Engineer: The target is an isomerase from Actinomycetes, possibly one domain of it: MPQITVQYPAALAVGFDRRGFALAAHAAASDLISSALEGFKTRFLVLDETVVGDGNPNSHMLHAIVDILPGRPEELKTRLGKLVLGLLEAHLTIPSAYSVQVTTEIRELHRYHQRVLP

The starting nanobody, numbered sequentially along its chain, is: QVQLVESGGGLVQPGGSLRLSCAASRSLSGLALVGWYRQAPGKERESVASHYIRFFIDYADSVKGRFTISRDNAKNTVYLQMNSLKPEDTAVYYCTTIDLKNGARSWGQGTQVTVSS

The predicted pose of the binder on its target:
């Protein structure tokens, strides 16, 4: 059930180990929040254009949204956010010329439903 | 795959201390998590302490203030210092890791800790 969405600019794609991030995040977060590994789903959305602050072309961003079922304590959600943030950082190789703001947000799913097919 | 070898278990009286060691076959910097789980007879395996490398340390409520996880990166070794031991801490203690690149989990063979008079 955890849904992870990562939005990143094309400029960061070469240095971003997306599959490695997803696999590590699924395993570590499954442990942290006691959620079955099989329910974790991560998608990556590459962005054609981004503008950060004053528009400096070397200023970039990367943002992850982690959607989980409600009911977990606030402290646990804070730790999950820090874990995902750290795993993003560990899977990024950033050119020295760039300044990148890496952010994450934990959200709670509302009225979540699932079927496994076939 | 990471090979993990635990040591330091044994018999100790209530209130005593033990230090567990876990030698990893590779650099700790390539791991997302190093940690300790335990399993008491007739119970499920449960997390005791987790060091999310570069991030934070997380402890089970039942061991907070008594147990400390630490690491020595030069020796590729993770430690669990267990103080003020209680009979309910009796279990087999397992070292575990999660690979940073592919999320693969590895387990050690376990070391017995027995807290008894």
């Amino acid at each position: 059930m955890p849904q992870i969405t990562v939005q990143y600019p094309a400029a960061l794609a070469v240095g971003f180990d997306r599959r490695g991030f997803a696999l590590a995040a699924h395993a570590a977060a499954s442990d942290l929040i006691s959620s079955a590994l099989e329910g974790f789903k991560t998608r990556f959305l590459v962005l054609d254009e981004t503008v950060v602050g004053d528009g400096n072309p070397n200023s970039h961003m990367l943002h992850a949204i982690v959607d989980i079922l409600p009911g977990r304590p606030e402290e646990l959600k804070t730790r999950l956010g820090k874990l995902v943030l750290g795993l993003l950082e560990a899977h990024l190789t950033i050119p020295s010329a760039y300044s990148v703001q890496v952010t994450t947000e934990i959200r709670e799913l509302h009225r979540y439903h699932q079927r496994v097919l076939p | 795959q990471v090979q993990l070898v635990e040591s330091g278990g044994g018999l100790v009286q209530p209130g005593g201390s033990l230090r567990l060691s876990c030698a990893a076959s590779r650099s700790l910097s390539g791991l997302a998590l190093v940690g300790w789980y335990r399993q008491a007879p007739g119970k499920e395996r449960e997390s005791v302490a987790s060091h999310y490398i570069r991030f934070f340390i997380d402890y089970a409520d039942s061991v907070k203030g008594r147990f400390t996880i630490s690491r020595d990166n030069a020796k590729n070794t993770v430690y669990l210092q267990m103080n003020s031991l209680k009979p309910e801490d009796t279990a087999v203690y397992y070292c575990t890791t999660i690979d940073l690149k592919n999320g693969a989990r590895s387990w050690g063979q376990g070391t017995q800790v027995t807290v008894s008079s």

Analyst: Every structure and binding effect here is a model's prediction, not an experimental measurement.

Engineer: The first step combines I98V and L100Y in the binder's CDR3. I98 rests against target A27, while L100 lies against target A90 and H91 and hydrogen-bonds to H91 through its backbone. What happens?

Analyst: Predicted binding is reduced, so the starting design remains the parent. V98 still reaches A27. Y100 keeps A90 and the backbone bond but loses the packing against H91. The ring may fit less well than leucine, though either substitution could be responsible.

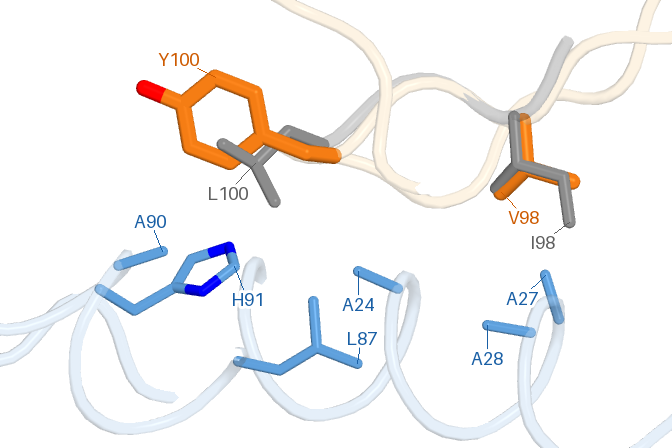
L100Y and I98V near target A27, A90 and H91, with old side chains gray, new ones orange and target residues blue. In every panel, a dashed line is a polar contact in that particular model; the text counts only contacts that most of the models share.

Engineer: What about I98T with K101L? Besides I98's contact with A27, binder K101 grazes target D17, G20 and H91.

Analyst: The variant is a much poorer predicted binder. T98 only skims A27, A28 and D31. L101 gains a backbone hydrogen bond to H91 and binder L33 meets A28, but L100 no longer nestles against H91. A small polar threonine plausibly covers the alanine surface poorly, although the lysine's removal may matter too.

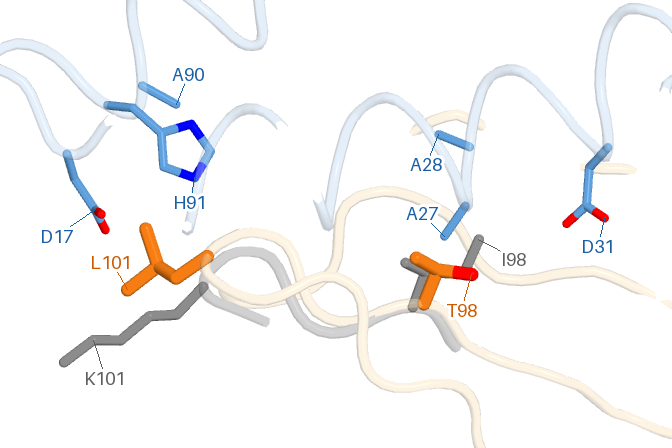
K101L and I98T beside target D17, A27, A28, D31 and H91.

Engineer: Next, K101L comes with L100S, replacing the leucine that touches target A90 and H91.

Analyst: The modelled interface deteriorates sharply. S100 retains the backbone bond to H91 but none of the packing, and L101 grazes the same residues as the lysine. A backbone bond needs no particular side chain, so the lost nonpolar contact is a likely cost, though it isn't isolated here.

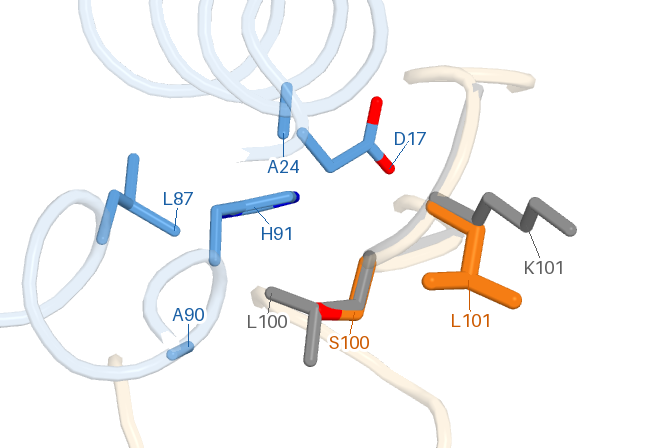
L100S and K101L with target D17, A90 and H91.

Engineer: In CDR2, binder F55 lies across target L83, G86 and L87. How does F55Q fare?

Analyst: Predicted binding is essentially unchanged, and the parent stays. Q55 touches G86 but neither leucine. Despite its contacts, the phenyl ring seems dispensable.

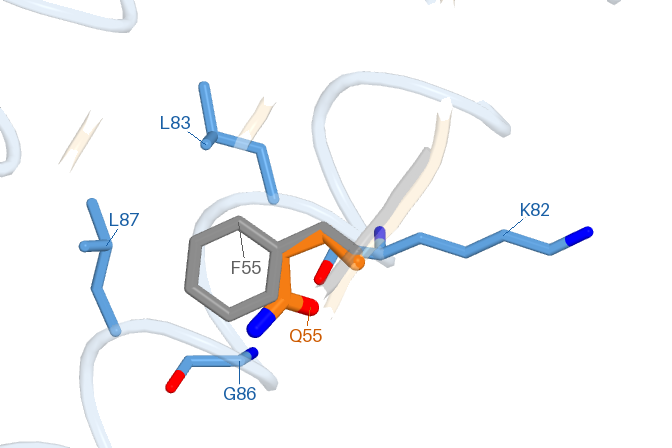
F55Q beside target L83, G86 and L87.

Engineer: Now F56W with G103L. Binder F56 sits against target L32, R79, K82 and L83, and G103 in CDR3 brushes L23, A24 and A27.

Analyst: This is expected to be a far weaker binder. The model cannot place it reliably, so there are no new contacts to interpret. Both substitutions add bulk near the target, and crowding at either site is plausible.

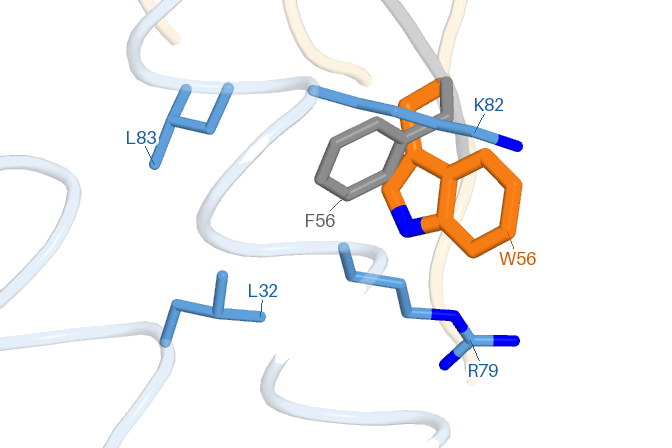
F56W, laid onto the parent's pose, among target L32, R79, K82 and L83.

Engineer: Binder R105, in CDR3, forms a salt bridge with target D31. What does R105P do?

Analyst: It is computed to be strongly unfavorable. P105 makes no lasting contact with the target. Proline removes the positive charge and also constrains the backbone, and both could contribute.

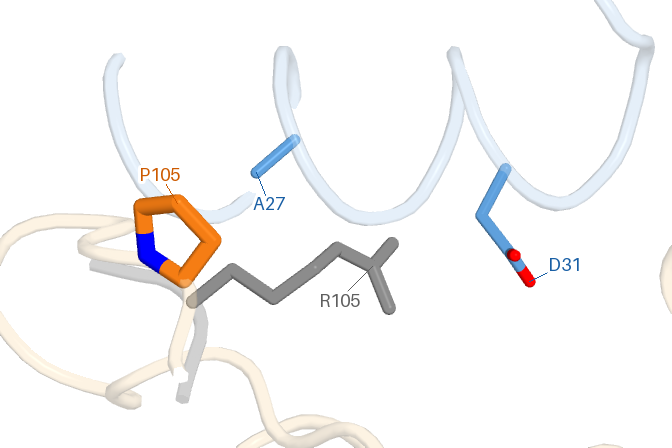
R105P near target A27 and D31.

Engineer: The next step pairs L33Y in CDR1 with N102E in CDR3. Binder L33 only brushes target D31, and N102 only brushes L23.

Analyst: Predicted binding is greatly reduced. Y33 has no persistent target contact, and E102 skims R19 and L23 without forming a salt bridge. These faint contacts don't explain so large a loss.

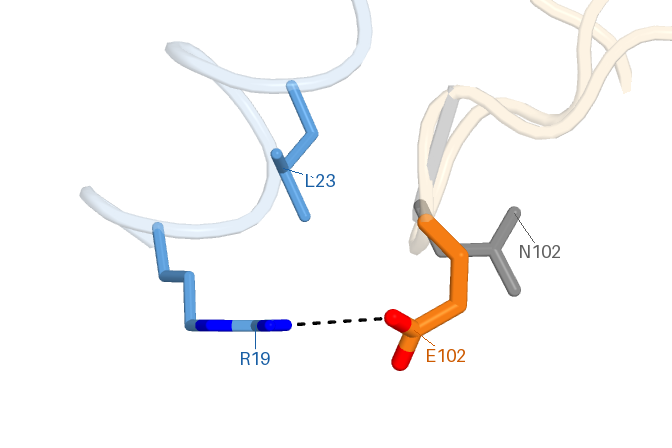
N102E beside target R19 and L23.

Engineer: And S50N, in CDR2, where the binder's serine lightly touches target D31?

Analyst: The predicted outcome is about level with the parent, which is kept. N50 touches D31 just as lightly, so the somewhat larger polar group appears to fit without adding anything.

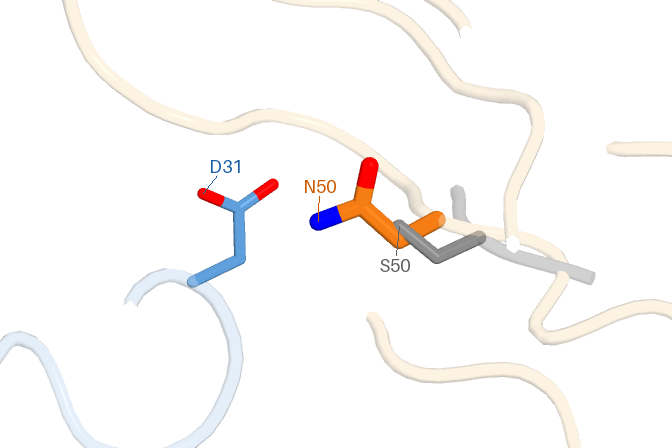
S50N next to target D31.

Engineer: Consider Y52R together with L100Y. Binder Y52, in CDR2, rests on target A28, L32 and L83, and L100 on A90 and H91.

Analyst: The pair makes a much poorer predicted binder, with no trustworthy placement on the target. L100Y accompanied a milder loss earlier, which casts suspicion on putting a charged arginine against nonpolar residues. Neither substitution is tested alone, though.

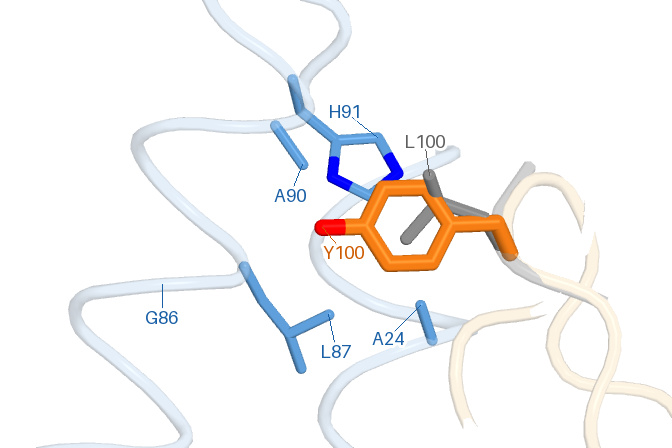
L100Y near target L87, A90 and H91.

Engineer: What about L100F by itself, at that same contact with target A90 and H91?

Analyst: The modelled interface deteriorates markedly. Yet F100 keeps both contacts and the backbone bond, so the contacts don't account for it. Together with the tyrosine and serine variants, this suggests that leucine's size and branched shape matter more than hydrophobicity alone.

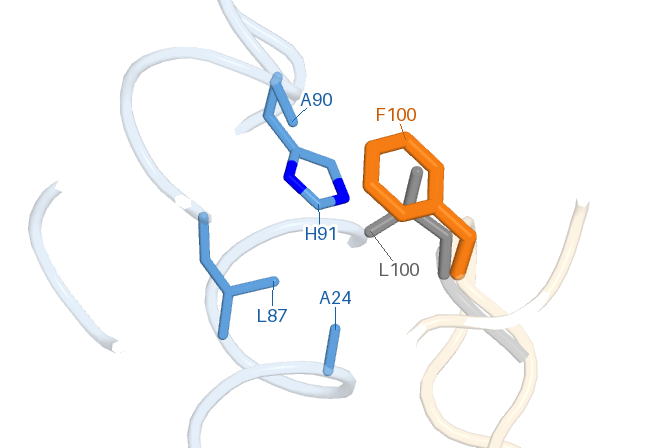
L100F beside target A24, L87, A90 and H91.

Engineer: Back at the binder arginine that pairs with target D31, how does R105N do?

Analyst: It is expected to be a weaker binder, though the loss is smaller than with proline. N105 makes no stable target contact. Asparagine is short and neutral, so the salt bridge itself probably matters, with proline adding a backbone penalty.

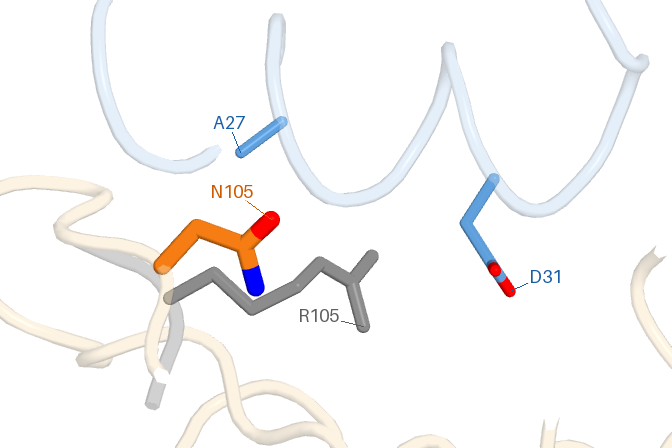
R105N with target A27 and D31.

Engineer: Next is I98V with K101D, changing the binder's isoleucine on target A27 and its lysine near D17, G20 and H91.

Analyst: That combination is computed to be very unfavorable. V98 still meets A27, and D101 grazes the same residues as the lysine, so the contacts say little. An acid near D17 could be repelled. Every variant lacking K101 has a large predicted loss, which hints that its charge helps, but each carries another substitution.

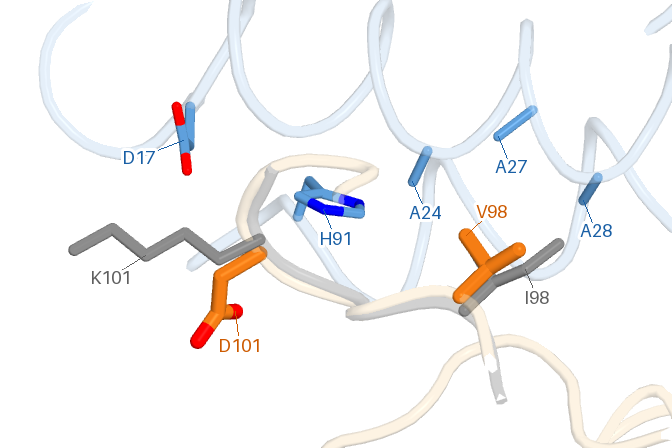
I98V and K101D near target D17, A27 and H91.

Engineer: Now L33M and D58T. Binder L33 brushes target D31, and D58, in CDR2, makes a salt bridge with target R79.

Analyst: Predicted binding is improved, and this variant becomes the parent. M33 still only brushes D31, while T58 leans against R79 in place of the ion pair. An exposed salt bridge can be worth little because both charges give up water to form it, and threonine's packing may serve as well. The credit can't be divided between the substitutions.

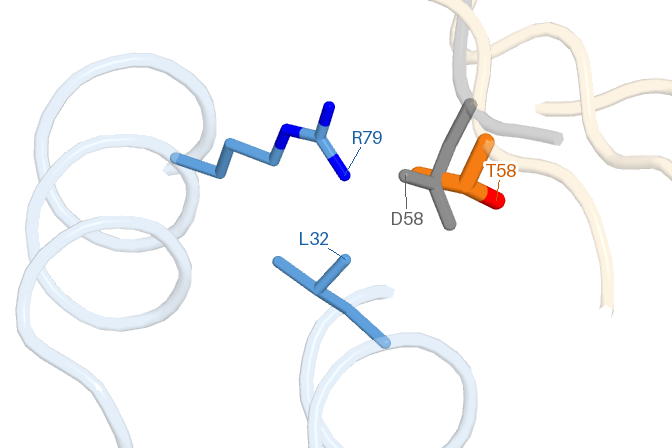
D58T beside target L32 and R79.

Engineer: On that parent, what does G103L do alone, where the binder's glycine skims target L23, A24 and A27?

Analyst: Predicted binding is drastically reduced, and again no reliable binding position emerges. This substitution is therefore sufficient for such a loss, leaving the effect of the earlier F56W unknown. Glycine probably lets the loop lie close to the helix, or adopt a turn that leucine resists.

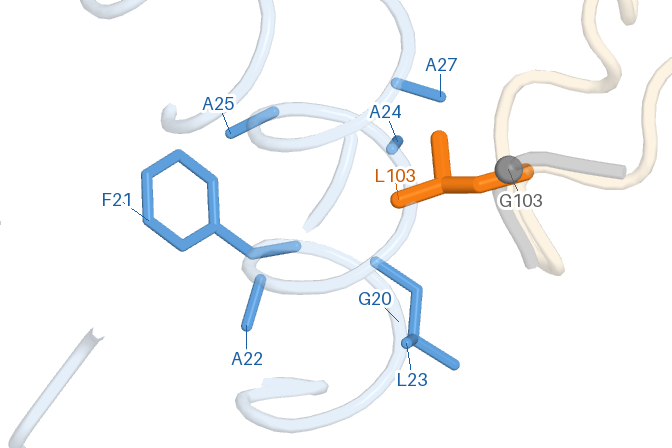
G103L, laid onto the parent's pose, against target L23, A24 and A27.

Engineer: Then Y52H. In this parent, binder Y52 hydrogen-bonds to target D31 and the backbone of L32, and rests against L32 and L83.

Analyst: It is expected to be a much weaker binder. H52 keeps the leucine contacts but loses the hydrogen bonds, and binder T58 switches from packing against R79 to hydrogen-bonding with it. Tyrosine seems to do two jobs, covering nonpolar surface and reaching polar partners with its hydroxyl. Histidine is probably too short for the second.

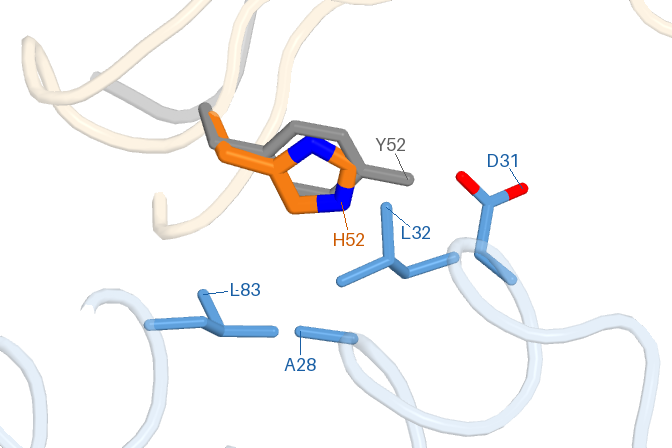
Y52H among target A28, D31, L32 and L83.

Engineer: How about F55D, replacing the binder ring that lies over target L83, G86 and L87?

Analyst: The modelled interface improves, and F55D is carried into the parent. D55 itself has no consistent target contact. Instead, binder I53 settles against G86 and L87 and binder R54 forms a salt bridge with target E89, while F56 loses K82. The loop apparently rearranges so that isoleucine takes over part of the nonpolar patch. Glutamine brought no predicted gain, so removing the ring seems insufficient. Aspartate may favor this particular loop shape.

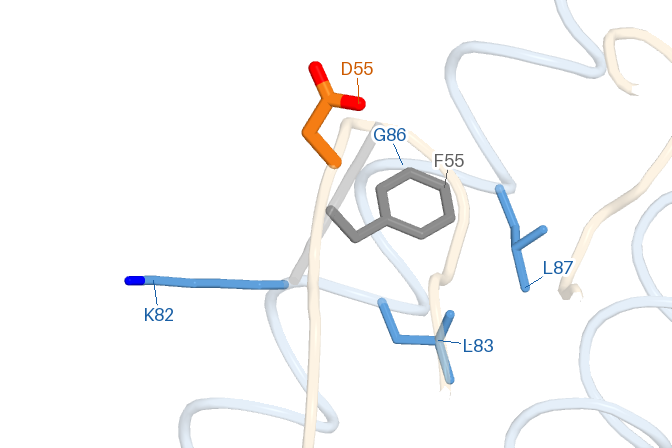
F55D near target K82, L83, G86 and L87.

Engineer: Next come L31F in CDR1 and R54G in CDR2. Binder L31 has no regular contact with the target, and R54 makes that salt bridge with E89.

Analyst: This is a better predicted binder and becomes the parent. F31 also makes no regular contact, and G54 just grazes K82 and G86. Binder Y52 now presses against target D31, F56 regains K82, and framework K64 is no longer close to the like-charged target R79. Glycine may let CDR2 seat more comfortably, outweighing the lost salt bridge, but F31 could contribute indirectly.

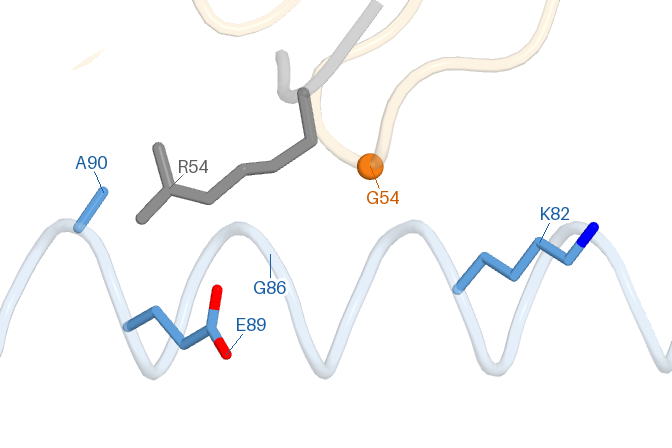
R54G with target K82, G86 and E89.

Engineer: What of I98L with R105H? Binder I98 now lies against target A27, A28 and D31, and R105 still pairs with D31.

Analyst: The pair is computed to be unfavorable, so the parent stands. L98 keeps A27 and A28 but loses D31, H105 merely grazes D31, and Y52 loses its packing there. Histidine is shorter than arginine and mostly neutral, so the missing salt bridge is a likely cause, as with asparagine. Leucine's different branching may add to it.

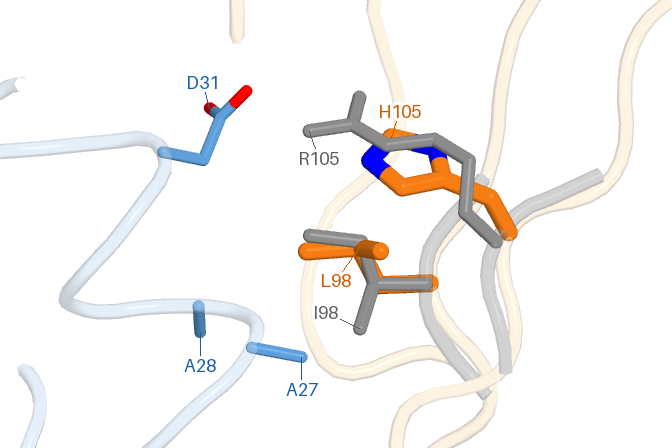
I98L and R105H beside target A27, A28 and D31.

Engineer: Which design comes out best overall?

Analyst: The one carrying L31F, L33M, R54G, F55D and D58T. It is expected to be a far stronger binder than the start, and its interface is confidently modelled. Its sequence is: QVQLVESGGGLVQPGGSLRLSCAASRSLSGFAMVGWYRQAPGKERESVASHYIGDFITYADSVKGRFTISRDNAKNTVYLQMNSLKPEDTAVYYCTTIDLKNGARSWGQGTQVTVSS

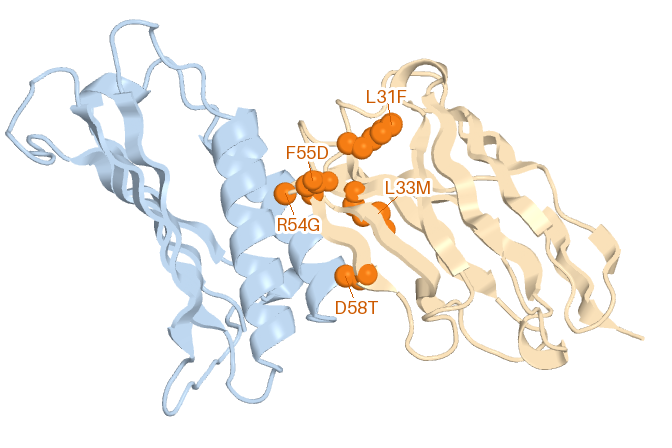
The whole final complex, with the target pale blue, the binder pale orange and side chains that differ from the start as orange spheres.

Engineer: So what does this target want from a binder?

Analyst: The predictions favor nonpolar cover for its helical surface, with polar partners gathered around target D31. That aspartate takes a salt bridge from binder R105 and hydrogen bonds from framework Y37 and from Y52, whose ring also covers target L32 and L83.

In CDR3, they favor branched aliphatic side chains, with I98 over target A27 and A28 and L100 against A90 and H91. In CDR2, the best design sets I53 against target G86 and L87, F56 among L32, R79, K82 and L83, and T58 against R79, though these choices aren't tested singly. Position 55 favors aspartate over a ring, and glycine suits 54, apparently by shaping the loop.

The predictions argue against bulk at binder 103, an aromatic ring at 100, and replacing Y52 or R105. Less certainly, they discourage removing K101. Salt bridges need judging individually: those to target R79 and E89 disappear in steps that improve predicted binding, while every variant that gives up R105's bridge to D31 is a poorer predicted binder.